# Shaping a minibinder against a Dysgonomonas protein

The target was a surface-adhesin protein E-like domain-containing protein from an unclassified Dysgonomonas, possibly just one domain of it.

Target sequence: MHKILFSFVFIFTTFLTYAQNTIDDKWKLFAVTEDGVEVYLDTTSIKRVNNEYRVLSKKVYATALAKENYKETFVAAFSKTEKKPEKVAKKMKRWDDLAYTIVEYSFDCLNKRFRTLTITDYSSKNKEIVKTKTPKNRGWTNIEGDDMGDLMRFFVCDYEQ

Starting 63-residue minibinder: MVTYYVNSEDDDLSIEVTFPDPDDDFDPKPLFELFKARSKLRKNRFRAPFDSPGDLREYLFRR

Modelled complex:
């Protein structure tokens, strides 16, 4: 019994490690929030566009709490205009299999501010749930020290080192 | 697939929201407010995988 279980676990563990290294090599863990959101950066995606630096980030909802906290923001928003709880629940079914979000940020390194270009929610089967983007807008958020935005700016703005 | 365009009168922000499965009765205005909240990089309560900025940089940019 133990030999068979050990051999299966070893083979499975080795396979998962190999798959992670092959598929997810570009995604580096950047931060983990208290509620269990794992924030990854793809530093190979960093590029200069005009006077801004763009980067892809992946937010993995690694705990039930992280997933529920994210979904609660949609419930709160839909409940402002939809009075029937069952209709809100119907709208929320789209997020039943939420697994991660990919965000594209653009950093204005000189003025210490960023804007979000695209937010895309994905299922555990890598299917797009919803995509939100800002085609031509300013949506600048000032970066105040001691936050995740400042830490990300520090690495993104100096990526050519 | 259906794309909604939402404009804010207050802050010169518009967004484009795309759903794979359209809903004819869908009001996209709440998603504009969600975009603002979802755009934030959180100030509070996170940990990086390395304490040293130099170690974190080497890890992040390892290729």
């Amino acid at each position: 019994m133990h030999k068979i279980l050990f051999s299966f676990v070893f083979i499975f563990t080795t396979f998962l490690t190999y798959a992670q290294n092959t598929i997810d090599d570009k995604w580096k863990l950047f931060a983990v929030t208290e509620d269990g959101v794992e924030v990854y950066l793809d530093t190979t995606s960093i590029k200069r566009v005009n006077n801004e630096y763009r980067v892809l980030s992946k937010k993995v909802y690694a705990t039930a709490l992280a997933k529920e906290n994210y979904k609660e923001t949609f419930v709160a928003a839909f409940s402002k205009t939809e009075k029937k709880p069952e209709k809100v629940a119907k709208k929320m079914k789209r997020w039943d299999d939420l697994a991660y979000t990919i965000v594209e940020y653009s950093f204005d390194c000189l003025n210490k501010r960023f804007r979000t270009l695209t937010i895309t929610d994905y299922s555990s089967k890598n299917k797009e749930i919803v995509k939100t983007k800002t085609p031509k807008n300013r949506g600048w958020t000032n970066i105040e020290g001691d936050d995740m935005g400042d830490l990300m700016r520090f690495f993104v703005c100096d990526y050519e080192q | 697939m259906v794309t909604y365009y939402v404009n804010s009168e207050d802050d010169d922000l518009s967004i484009e929201v795309t759903f794979p499965d359209p809903d004819d009765d869908f009001d996209p205005k709440p998603l504009f407010e969600l975009f603002k909240a979802r755009s934030k990089l959180r100030k509070n309560r996170f940990r990086a995988p390395f304490d040293s900025p130099g170690d974190l940089r080497e890890y992040l940019f390892r290729r």

The binder wrapped around an extended site. Its second strand paired with the target's backbone at K131 and K133, and its first helix lay against target F74, F78 and I119. A long loop then passed target M148 and V32, and the second helix reached target F155.

Every structure and binding outcome we will see was computed, not measured. Each step edited the parent sequence, meaning the best design up to that point, and was judged against it.

## The long loop and first helix

We began with F46L, and predicted binding went down. The binder's phenylalanine had rested among target A31, D147, M148 and L151. With leucine, the complex could not be modelled reliably. Leucine is also hydrophobic, so the size or flatness of the ring probably mattered.

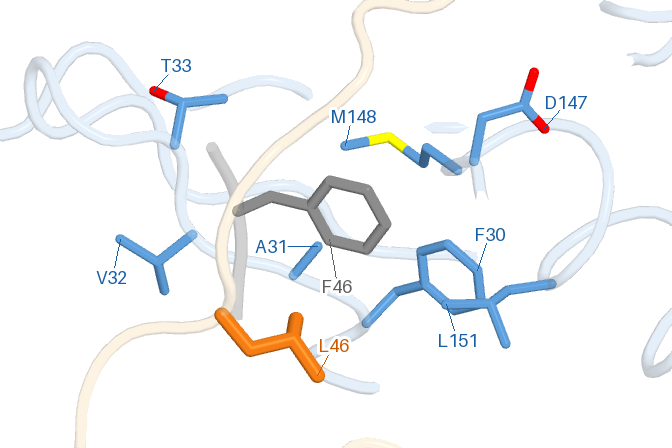
F46L near target A31, D147, M148 and L151, with the old side chain gray, the new one orange and target residues blue. Each close-up shows one of several predicted models, with close polar atoms joined by dashes; the text follows the consensus of the predictions, so the two can differ.

Once F35R and R47W were introduced, the design became a weaker predicted binder, again without a dependable placement. Binder F35 had covered target T116, I119, T132 and T134, an uncharged patch likely to suit arginine poorly. Binder R47 had hydrogen bonded to target V32 through the backbone. That made F35R the likelier cause, though the edits were not separated.

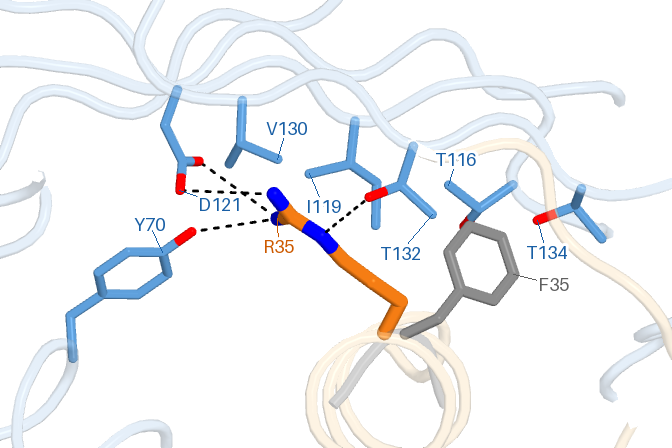
F35R with target T116, I119, T132 and T134.

## Acidic side chains and their basic partners

Under D23E, computed affinity for the target went up. The aspartate had made no lasting contact, while glutamate, one carbon longer, formed a salt bridge with target R94. Extra reach was a plausible explanation, although binder D12 and S14 also gained backbone hydrogen bonds to target R138 and K136. D23E entered the parent sequence.

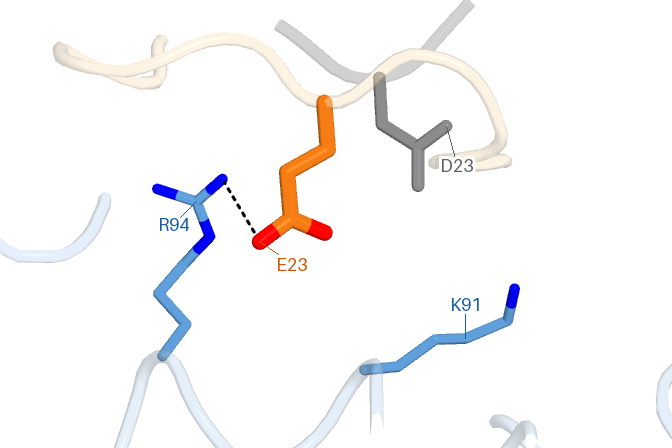
D23E beside target K91 and R94.

R57Q, in the second helix, likely disfavored complex formation. The binder's arginine had leaned on target F155 and engaged target D158 through both a salt bridge and a hydrogen bond to its backbone. The shorter, neutral glutamine only grazed these residues, suggesting that length and positive charge were useful here.

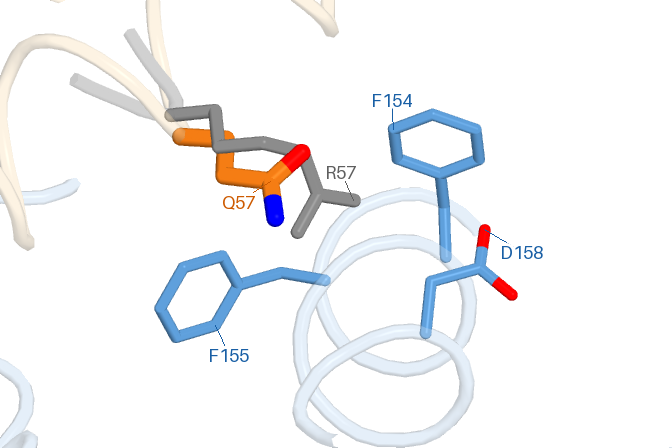
R57Q with target F154, F155 and D158.

With P30E and E33D together, predicted binding rose sharply. In the first helix, binder P30 had touched target A77 and F78. Glutamate stayed against F78, hydrogen bonded to target T81 and formed a salt bridge with target K91, polar interactions that proline's side chain cannot offer. Binder position 33 had no stable partner before or after, so P30E seemed the likelier contributor, without being tested alone. Both edits were kept, although the bridge from binder E23 to target R94 gave way to one from binder D21.

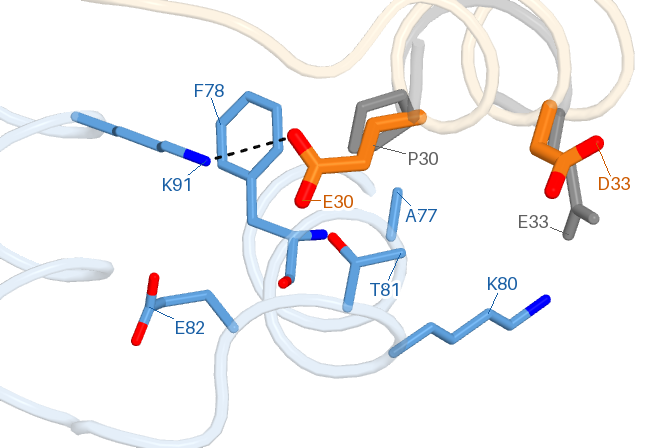
P30E and E33D near target A77, F78, K80, T81 and K91.

## Along the paired strand

After L13P, R47E and Y59H were introduced, the design became a much weaker binder in the predictions. Binder H59 hardly reached target L29, whereas tyrosine had contacted target K28 and L29 and hydrogen bonded to the latter's backbone. Proline at binder position 13 traded target N137 for G139, and its rigidity may have disturbed the neighboring backbone bonds to target R138 and K136, which disappeared as others formed. Binder E47 retained its backbone bond to target V32.

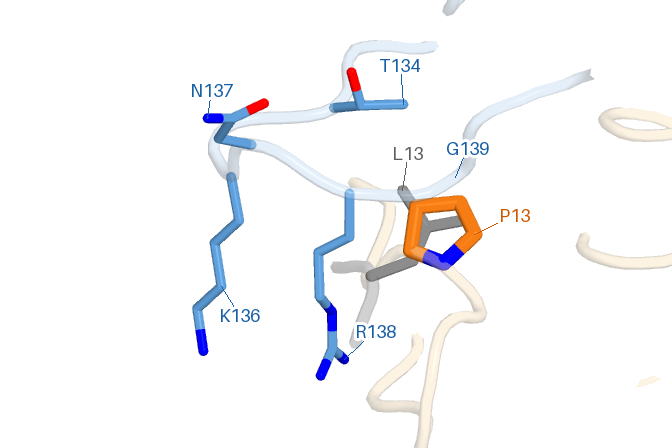
L13P beside the target stretch from T134 to G139.

Under F19L, R42A and R57L, modelled affinity fell steeply. In the binder's strand, leucine 19 kept target R94 and V130 but lost W95. Alanine 42 exchanged a salt bridge with target D35 for contact with target M148. Leucine 57 still met target F155 but could not hydrogen bond to target D158. That echoed the glutamine result, though all three edits could have contributed.

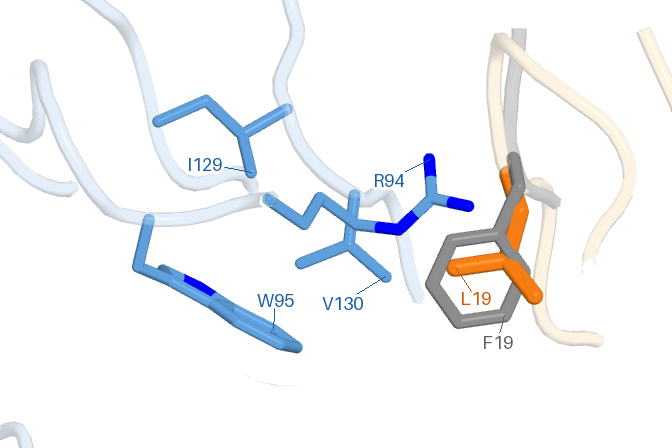
F19L among target R94, W95, I129 and V130.

I15R with D24E likely disfavored complex formation strongly. Locally, both looked productive. Binder R15 kept the isoleucine's contact with target T132 and hydrogen bonded to target T134, while binder E24 gained a salt bridge with target K90 where aspartate had been only loosely engaged. However, binder D12 lost its backbone bond to target R138, and binder L13 lost its contacts. Perhaps replacing a strand-favoring isoleucine unsettled this edge.

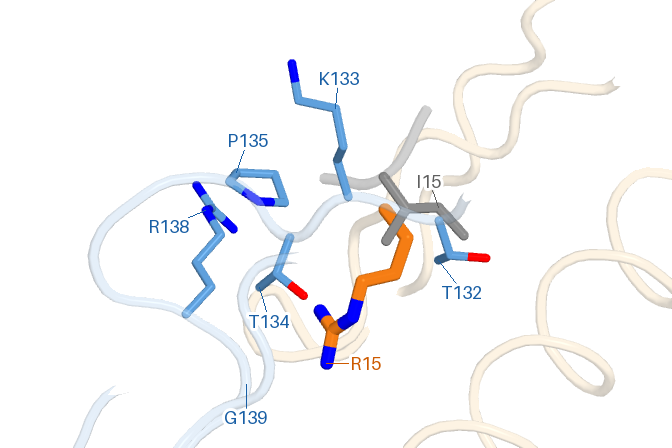
I15R near target T132, K133 and T134.

## The hydrophobic patches

With L13V, L41M and R42G, predicted binding went up. Binder M41, just beyond the first helix, met the same target residues as leucine had: Y105, F114, G149 and M152. Valine 13 kept target N137 but left T134, and glycine 42 gave up the salt bridge to target D35, while binder K43 gained one to target D147. The contacts did not clearly explain the gain, though a flexible methionine and glycine may have let the loop settle better. All three were carried forward.

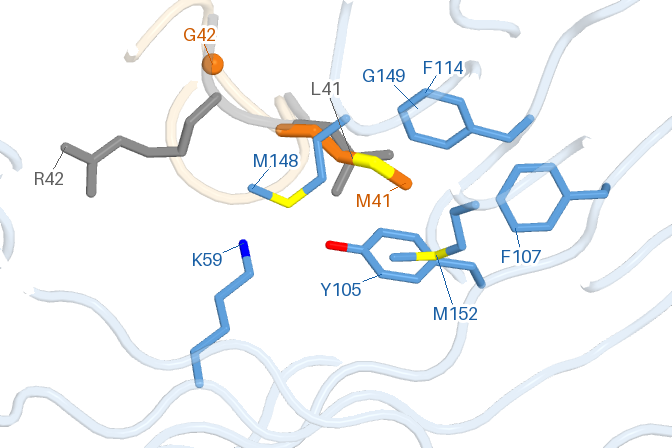
L41M and R42G near target Y105, F114, M148, G149 and M152.

Introducing F26E, D27A and L60H made a far weaker predicted binder. Binder F26 had rested against target F78 and K91, but glutamate only brushed K91. Alanine 27 lost target T81. In the second helix, histidine 60 kept none of leucine's contacts with target F30, F155 and T43. Putting polar groups in place of two hydrophobic supports plausibly accounted for much of the drop.

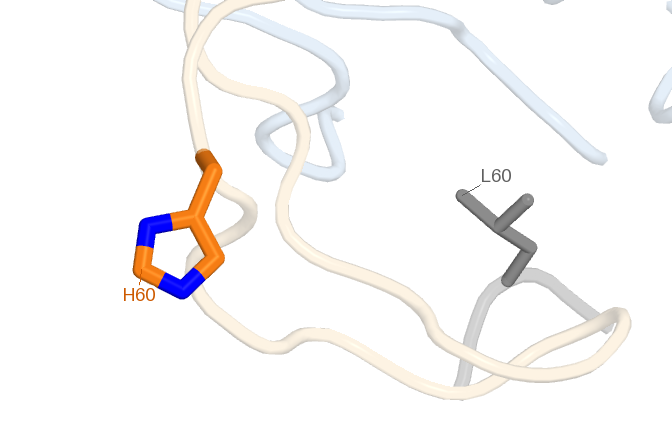
L60H, with the old binder overlaid on the new pose and no target residue near enough to draw.

Under L34I, M41Y and P49I, expected affinity went down. Isoleucine 34, branched close to the binder's helical backbone, lost target T73 while keeping F74, A77 and F78. Tyrosine 41 traded target M152 for M148, and isoleucine 49 added a backbone hydrogen bond to target F30. Most contacts survived, so a poorer fit of shapes was only a tentative explanation.

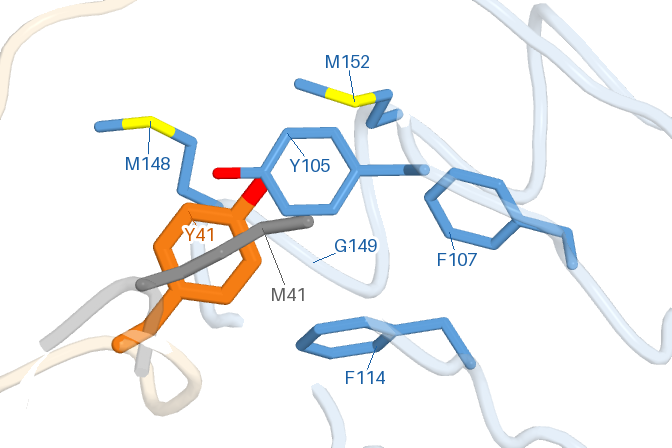
M41Y among target Y105, F114, M148, G149 and M152.

## Loop edges and helix faces

N44V likely left complex formation essentially unaffected. The binder's asparagine had skimmed target T33 and D35, and valine sat more firmly against T33. Meanwhile, the bridge from binder K43 to target D147 disappeared, so gains and losses may have cancelled. The parent sequence stayed as it was.

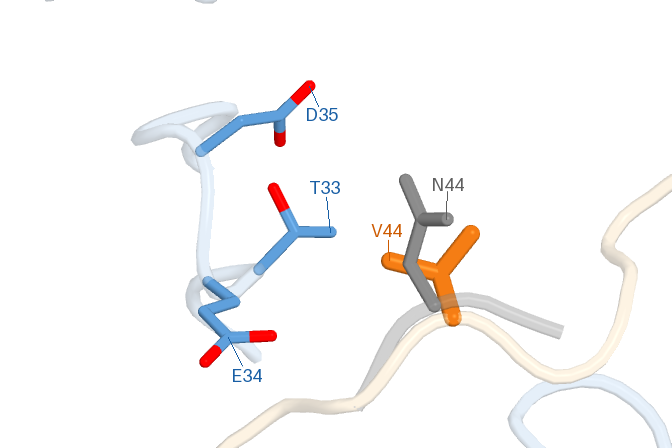
N44V beside target T33, E34 and D35.

With L34Y, S39Y and L60W, predicted binding dropped sharply, and no trustworthy model of the complex emerged. Binder L34 had nestled against target F74 and F78, binder S39 against target T116, and binder L60 against target F30 and F155. Each edit put a larger aromatic group in an already occupied spot, so crowding was a reasonable suspicion.

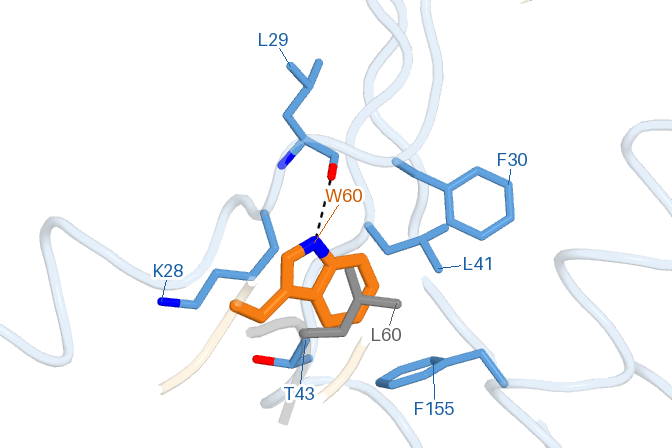
L60W near target K28, F30, T43 and F155.

Once D12Y, E30Q and P53Q were introduced, the design was predicted to bind neither more tightly nor more weakly, and the edits were not kept. Binder Y12 lost the salt bridge to target R138 but retained the backbone bond and added one to target G139. Binder Q30 lost the bridge to target K91 while holding F78 and T81. Binder Q53 reached target F154, where proline had only skirted F155. Either those bridges were dispensable or the new contacts compensated.

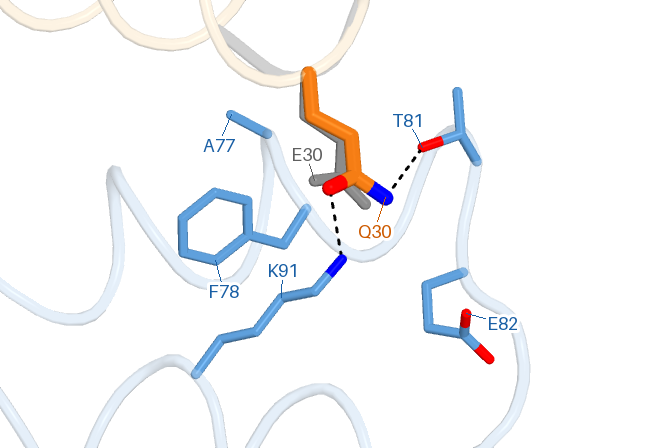
E30Q with target F78, T81 and K91.

Under E30Q, F46K and R57F, computed affinity declined. Binder Q30 again kept its hydrogen bond to target T81. Lysine 46 stayed by target T33 and bonded to V32 through the backbone, but abandoned A31, D147, M148 and L151. Phenylalanine 57 touched target F155 without bonding to D158. Since E30Q had been tolerated in other company, suspicion fell on positions 46 and 57, where single edits had already lowered predicted binding.

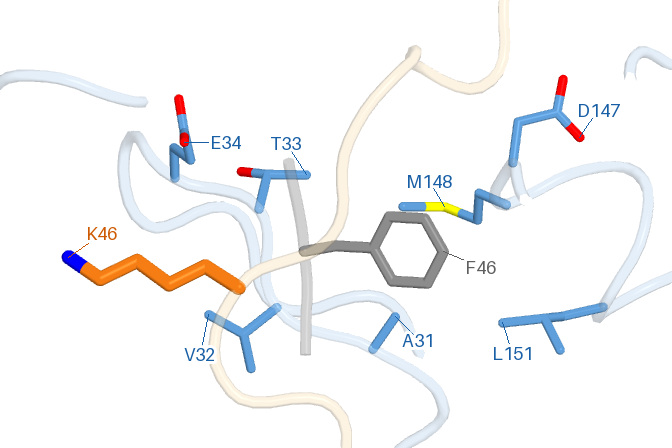
F46K near target A31, T33, D147, M148 and L151.

S14E with A48G likely disfavored complex formation. Binder E14 preserved serine's backbone bond to target K136 but made no salt bridge with it. Binder position 48 was marginal with either residue. Nearby, binder R45 lost its backbone bond to target E34 and binder F46 lost target A31, so glycine may have loosened this loop.

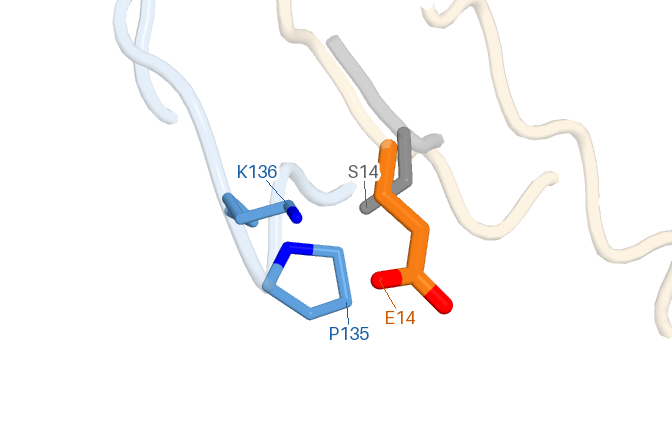
S14E beside target P135 and K136.

## What the target asked for

The best design overall carried L13V, D23E, P30E, E33D, L41M and R42G. Its interface was modelled with confidence, and its predicted binding was far better than at the start.

Final sequence: MVTYYVNSEDDDVSIEVTFPDPEDDFDPKELFDLFKARSKMGKNRFRAPFDSPGDLREYLFRR

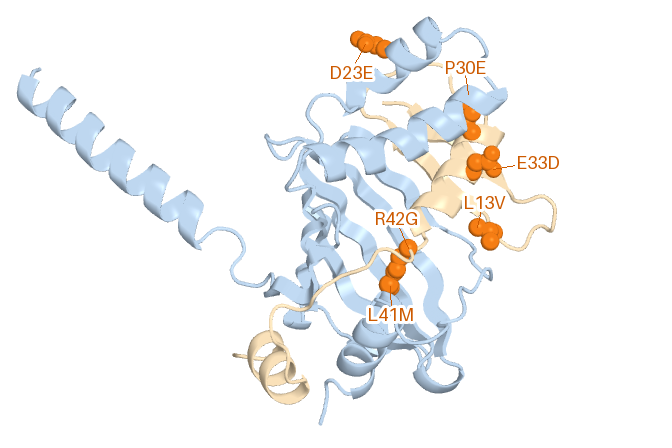
The final complex, with the target pale blue, the binder pale orange and side chains that differ from the start shown as orange spheres.

The predictions favored hydrophobic supports of the right shape. The clearest case was binder F46, against target M148 and L151. Evidence from combined edits also supported phenylalanines at binder positions 19, 26 and 35, leucines at 34 and 60, tyrosine at 59, and methionine at 41 against target Y105 and F114.

Around these supports, they favored polar side chains with enough reach: binder R57 for target D158, acidic residues around binder positions 21 to 24 for target R94, and glutamate, or perhaps glutamine, at binder position 30 for target T81. They also favored intact backbone pairing along target K131 to R138 and V32 to E34.

The changes to avoid, on these predictions, were shrinking or charging the hydrophobic supports, forcing large rings into occupied spots, and replacing binder R57 with a neutral residue. An added salt bridge or hydrogen bond was no guarantee of better predicted binding when the neighboring backbone lost its hold.